# Side-chain swaps in a nanobody against a DUF3343 domain-containing protein

The target was a DUF3343 domain-containing protein from Aminobacteriaceae.

Target sequence: MKDVRCIVTFEVTSMALLFERTCRKKGIPAKVVPVPRKLSSSCGLACEFPCGSADDVRALCIERKIDVESYHELEDDWT

Starting nanobody, numbered sequentially along the chain: QVQLQESGGGLVQAGGSLRLSCAASGNISHIHAMGWYRQAPGKEREFVAAISFNNTTTYADSVKGRFTISRDNAKNTVYLQMNSLKPEDTAVYYCASDSVRYWGQGTQVTVSS

The two are predicted to dock like this:
């Protein structure tokens, strides 16, 4: 069974930092990570967040004007 | 790409009501939330309302109790019911989704006193 990572990319670094800070204030343990090799990003940074929080994270980005580039679900390469 | 199309704006008297619609099309399978912003002339665009696909709603304080955001059953259309409209609600209203950044052209809402 493969684990799924939920990744969001950003055009600018400040949005990645804002996403992490905003999510953490709401109790969502998001973290800034390097953009996974399967993906590309304009700024080279992404955030990972719990996939169970995806709906809430997406609504939060709309509410707080966090300009997201794209969202991705990535499977790990090990089983 | 996702395309967003706003409709339902217009001219209305203070105290009146309007219902805005936003239809999403294109690659919509990864959309999990949609919402509305507005921008009055000379002001920054401001958040109005958002709804997640688990139906959690959030509103700006200035519209709570007057505006209601909802979704259709197909998850591709979001509505903003605006009641008790005030002249300060006059703005261009933009639809937003979690997968695109303000892709619509906006719909004008004008509230006369």
């Amino acid at each position: 069974m493969k684990d799924v990572r939920c990744i969001v990319t950003f055009e600018v670094t400040s949005m990645a930092l804002l996403f992490e800070r905003t999510c953490r204030k709401k109790g969502i343990p998001a973290k800034v990570v390097p953009v996974p090799r399967k993906l590309s990003s304009s700024c080279g940074l992404a955030c990972e967040f719990p996939c169970g929080s995806a709906d809430d994270v997406r609504a939060l980005c709309i509410e707080r004007k966090i300009d997201v580039e794209s969202y991705h679900e990535l499977e790990d390469d090990w089983t | 790409q996702v395309q967003l199309q706003e409709s339902g704006g217009g001219l209305v008297q203070a105290g009146g009501s309007l219902r805005l619609s936003c239809a999403a099309s294109g690659n919509i399978s990864h959309i999990h939330a949609m919402g509305w912003y507005r921008q009055a002339p000379g002001k920054e665009r401001e958040f109005v309302a958002a709804i997640s696909f688990n139906n959690t709603t959030t509103y700006a304080d200035s519209v709570k109790g007057r505006f209601t955001i909802s979704r259709d059953n197909a998850k591709n259309t979001v509505y903003l019911q605006m009641n008790s409209l005030k002249p300060e609600d006059t703005a261009v209203y933009y639809c937003a989704s979690d997968s695109v950044r303000y892709w619509g052209q906006g719909t004008q809402v004008t509230v006369s006193s």

Every structure and effect reported here came from computational prediction, and none was measured.

Round 1. In this binder, A50V+F53R was predicted to boost binding greatly. The starting design had no reliable placement on the target, but the variant settled against a helix. In CDR2, V50 packed against target A59 and I62, and R53 formed a salt bridge with target D55. Both a fuller hydrophobic contact and a complementary charge plausibly helped, although their shares could not be separated. The variant became the parent.

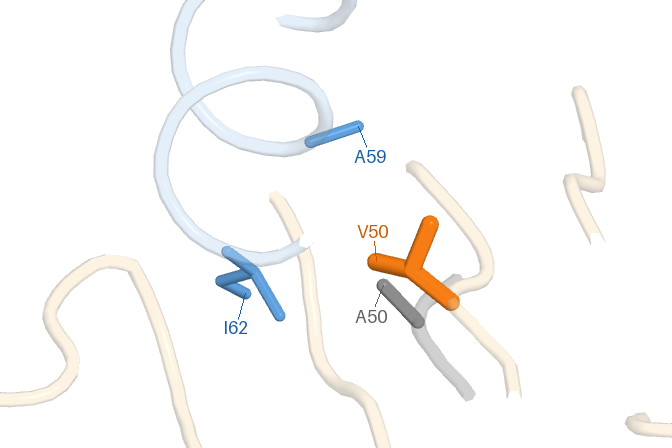
A50V beside target A59 and I62, with the old side chain gray, the new one orange and target residues blue. Each close-up shows one of several predicted models, with close polar atoms joined by dashes; the discussion ignores those that don't recur across predictions.

Round 2. As far as predicted binding went, V50R+S97F was highly detrimental. In the parent, V50 lay against target A59 and I62, while S97 in CDR3 only grazed I62. The variant had no well-defined binding mode. Forcing a long, charged arginine onto a nonpolar patch was a likely cause, though the bulky phenylalanine may have contributed. The parent was kept.

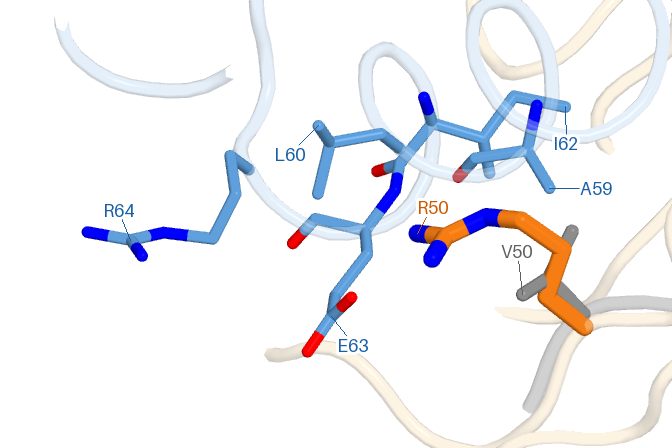
V50R laid onto the parent's pose, near target A59, I62 and E63.

Round 3. Predicted affinity after S52I+D98M was sharply reduced. Binder S52 had rested against target D55. In CDR3, D98 had packed and formed a salt bridge with target R58, and made a backbone hydrogen bond to target Y71. The variant could not be placed with confidence and was dropped. Methionine could not preserve the charge pair, and isoleucine probably fitted poorly beside an aspartate.

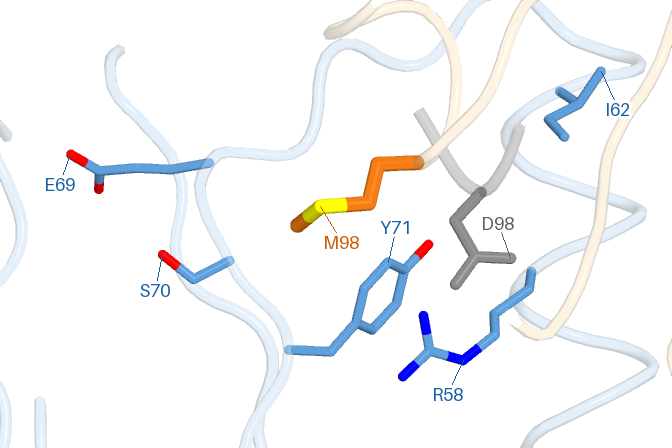
D98M with target R58, I62 and Y71.

Round 4. Against the target, the S97R+S99G variant was predicted to perform about on par with the parent. Binder position 97 only brushed target I62 with either side chain. Position 99 traded marginal contacts with target I62, D67 and V68 for equally faint ones with R58, C61 and I62. In the framework, F47 gained packing against target I62, while Y37 lost a hydrogen bond to the target E63 backbone, possibly an even exchange. Neither swap was retained.

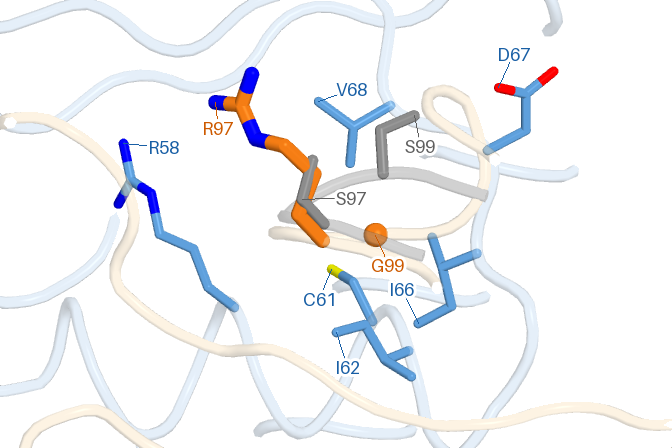
S97R+S99G with target R58, C61, I62, D67 and V68.

Round 5. With I28T+N54K, affinity was expected to stay roughly where it was. Position 28 in CDR1 made no lasting target contact before or after. Binder K54 still lay against target D55 but lacked the backbone hydrogen bond that N54 had made to it. That bond may have been dispensable, or a positive charge near the aspartate may have compensated. The parent stayed in place.

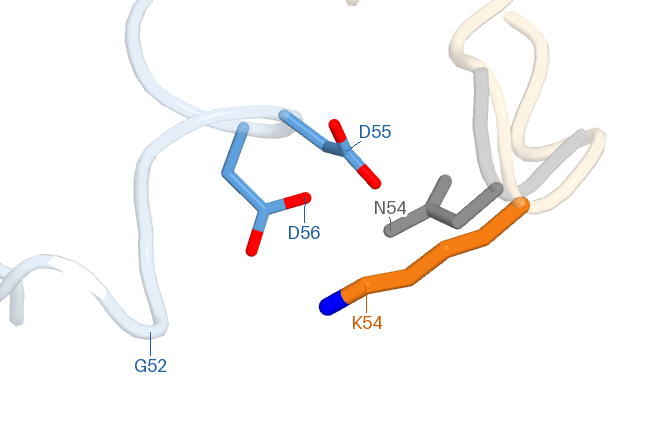
N54K with target G52, D55 and D56.

Round 6. The computed verdict on S52L+T56I was much weaker binding. In the parent's CDR2, S52 sat against target D55 and T56 lightly touched target D56. With larger, hydrophobic side chains at both positions, no dependable pose emerged, and the pair was discarded. Together with round 3, this suggested that position 52 tolerated bulk poorly, although neither round changed it alone.

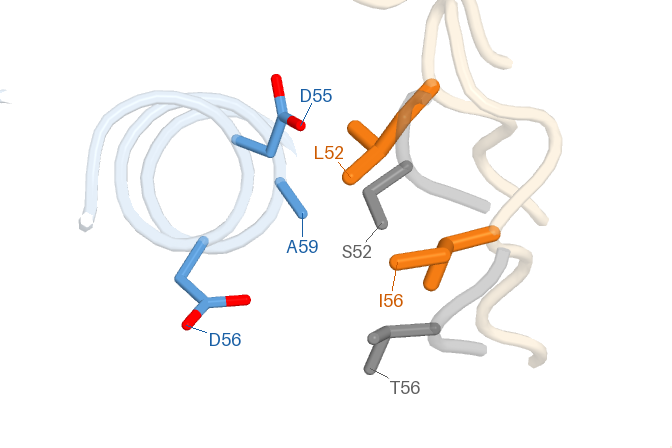
S52L+T56I with target D55, D56 and A59.

Round 7. In this binder, A33Q+D98V reduced predicted binding severely. A33 in CDR1 had fitted against target R58 and A59, and binder D98 had paired with that same arginine. The variant lost its defined position on the target and was not kept. Glutamine probably needed more room than the helix allowed, while valine removed the negative charge facing R58.

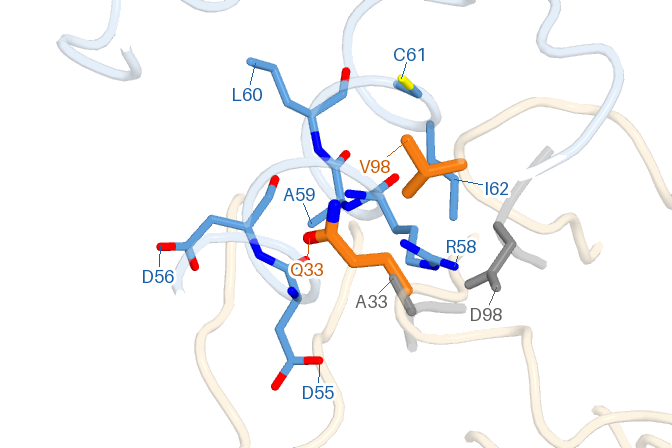
A33Q+D98V laid onto the parent's pose, near target R58, A59 and I62.

Round 8. For binding to the target, A33K+T58V was modelled as strongly detrimental. It altered binder A33, next to target R58 and A59, and binder T58, which leaned on target E63. No credible complex remained, so the parent was retained. Lysine would have brought both length and a like charge toward the target arginine, and valine removed a hydroxyl beside a glutamate. Either could have contributed.

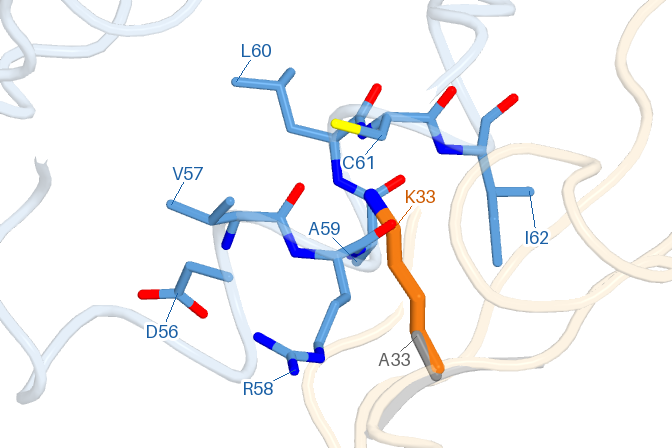
A33K laid onto the parent's pose, near target R58, A59 and I62.

Round 9. Computed affinity after S52T+A96V was improved. Binder T52 met target D55 much as serine had. In CDR3, V96 packed against target I62, which alanine had scarcely reached, and framework F47 also closed onto I62. Binder Y37 lost its hydrogen bond to the target E63 backbone, and binder N54 lost its contacts with D55. Better burial of the hydrophobic I62 plausibly outweighed those losses. Both swaps entered the parent.

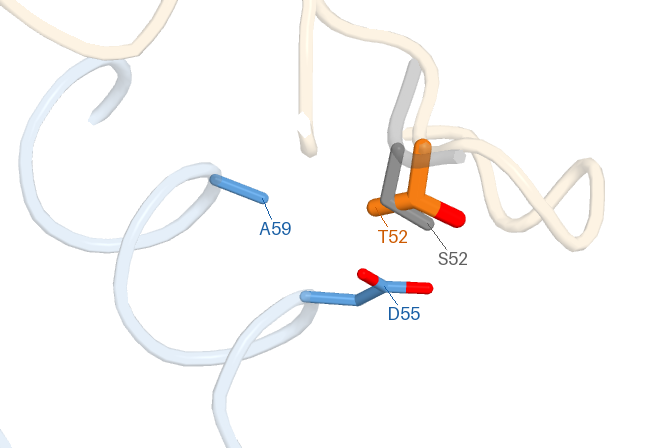
S52T with target D55 and A59.

Round 10. Against the target, the T52Y+T58S variant was predicted to perform far worse than the parent. Binder Y52 lay against target D56 and A59 instead of D55. Binder S58 replaced packing on target E63 with a hydrogen bond, and framework Y37 gained one to the target K65 backbone. These contacts did not explain so large a decline, though it again accompanied a bulky residue at position 52. The variant was set aside.

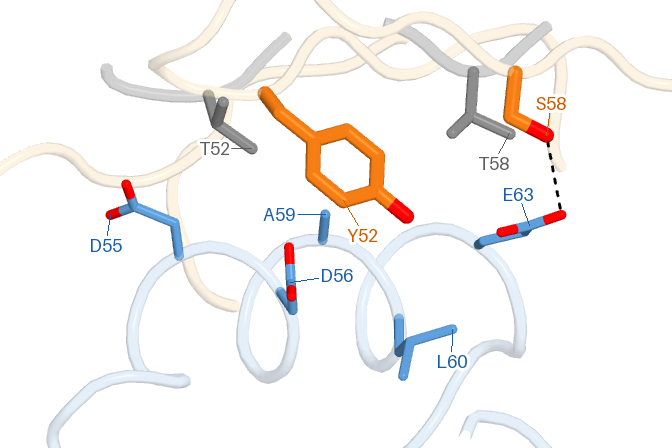
T52Y+T58S with target D55, D56, A59 and E63.

Round 11. With N55G+V100L, affinity was expected to increase. Binder position 55 had no persistent target contact in either form. In CDR3, L100 packed against target I62 and K65, as valine had. The longer leucine may have better filled the space between the isoleucine and the lysine's aliphatic stem, or glycine may have relaxed the CDR2 turn. The unchanged contacts left this open. Both swaps were carried forward.

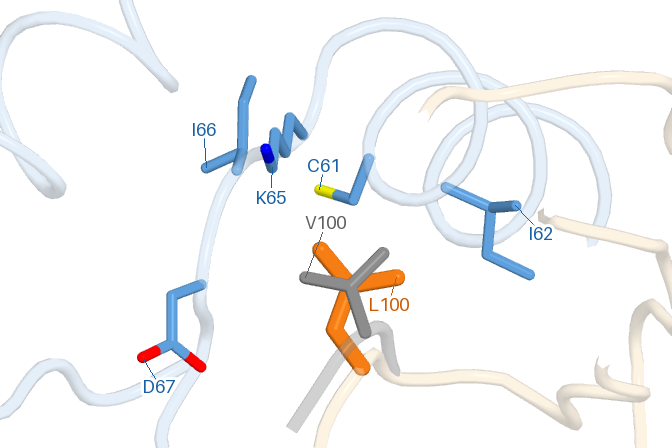
V100L with target I62, K65 and their neighbours.

Round 12. The verdict on H32R+A33V was essentially steady predicted binding. In CDR1, R32 kept histidine's packing against target A54, D55 and R58 and added salt bridges to target D55 and E73. However, it lost a hydrogen bond to R58 and brought a like charge close to it, perhaps cancelling the gain. Binder V33 retained alanine's contacts with target R58 and A59, while binder D98 lost its packing against R58. The parent was unchanged.

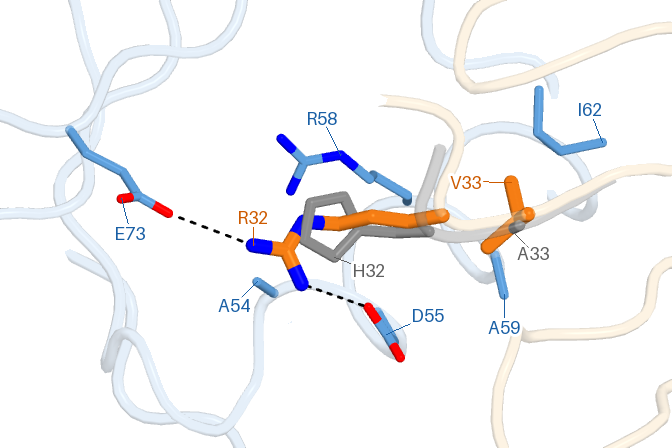
H32R+A33V with target A54, D55, R58, A59 and E73.

Round 13. In this binder, T52A+S99T boosted predicted binding. A52 stayed against target D55, its neighbours R53 and N54 now packed there too, and N54 gained a hydrogen bond to target D56. In CDR3, T99 rested on target Y71, whereas serine had only skimmed target V68. The smaller residue at 52 may have let CDR2 approach more closely, while threonine's extra methyl group may have suited the aromatic ring. This variant became the parent.

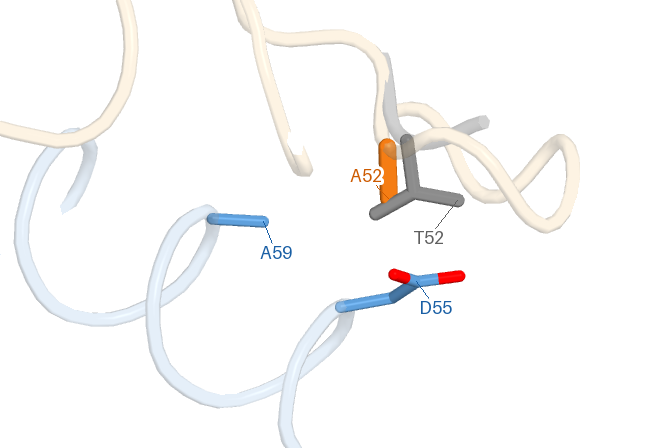
T52A with target D55 and A59.

Round 14. As far as modelled binding went, R53T+N54G was very detrimental. Binder T53 lost arginine's salt bridge and hardly reached target D55. G54 kept a backbone hydrogen bond to D55 but gave up asparagine's packing and its bond to target D56. Binder H32, A33 and V96 lost packing against target A54, A59 and I62, respectively, although Y37 regained its bond to the target E63 backbone. Weakening the hold on the two aspartates apparently loosened the wider interface, and the swaps were dropped.

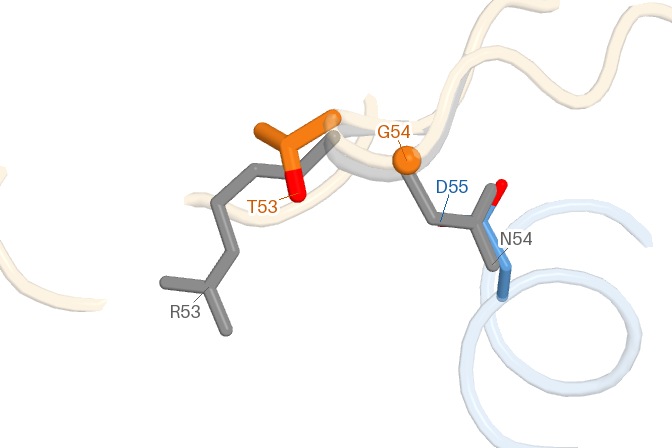
R53T+N54G beside target D55, with the parent laid onto the variant's pose.

Round 15. Predicted affinity after N54P+R101Y was reduced. Binder P54, unable to donate hydrogen bonds, kept none of asparagine's contacts with target D55 and D56. In CDR3, R101 had formed salt bridges with target E11 and D67 and a hydrogen bond to the V68 backbone, whereas the uncharged tyrosine packed and hydrogen-bonded only with E11. Binder H32, A33 and R45 also lost contacts, while Y37 recovered its bond to the target E63 backbone. Lost polar interactions in either loop could have explained the decline. The parent was kept.

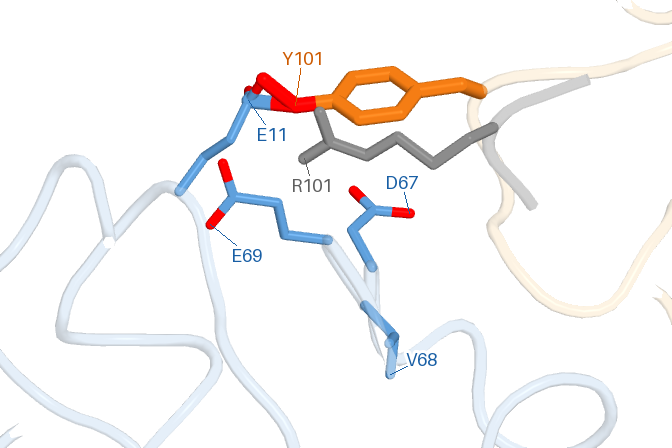
R101Y with target E11, D67 and V68.

Round 16. Against the target, the T56S+D98G variant was predicted to perform worse than the parent. Binder position 56 remained in glancing contact with target D56. G98 gave up the salt bridge and packing with target R58 and merely brushed I62, and binder H32 slipped off target A54. The missing aspartate was the likelier cause, consistent with rounds 3 and 7, though it was never swapped alone. Neither swap was adopted.

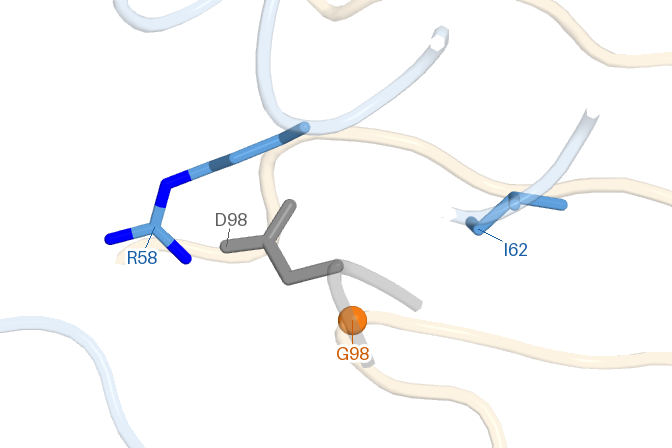
D98G with target R58 and I62.

The best design came from round 13 and carried A50V+S52A+F53R+N55G+A96V+S99T+V100L. It had a confidently modelled interface and was predicted to bind far better than the starting nanobody.

Final sequence: QVQLQESGGGLVQAGGSLRLSCAASGNISHIHAMGWYRQAPGKEREFVAVIARNGTTTYADSVKGRFTISRDNAKNTVYLQMNSLKPEDTAVYYCVSDTLRYWGQGTQVTVSS

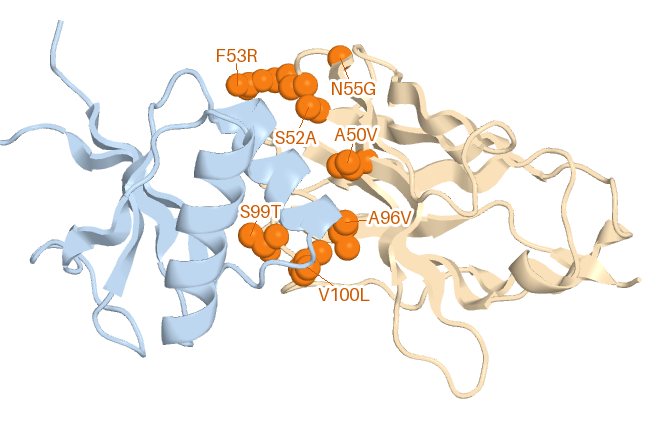
The final complex, with the target pale blue, the binder pale orange and side chains that differ from the start as orange spheres.

Overall, the predictions favored hydrophobic cover over target A59, I62 and K65. Medium-sized aliphatic residues at binder positions 50, 96 and 100 supplied it, supported by the framework aromatics Y37 and F47. Around that patch they favored complementary charges, with binder R53 facing target D55, binder D98 facing target R58, and binder R101 facing target E11 and D67. Small side chains suited binder positions 33 and 52 beside the helix, while N54 offered a hydrogen bond to target D56 and T99 packed against target Y71.

Because swaps came in pairs, these preferences remained inferences. On that basis, the predictions favored avoiding a long, charged residue at binder position 50, long polar residues at 33, anything bulkier than threonine at 52, and loss of the charges at 53, 98 and 101.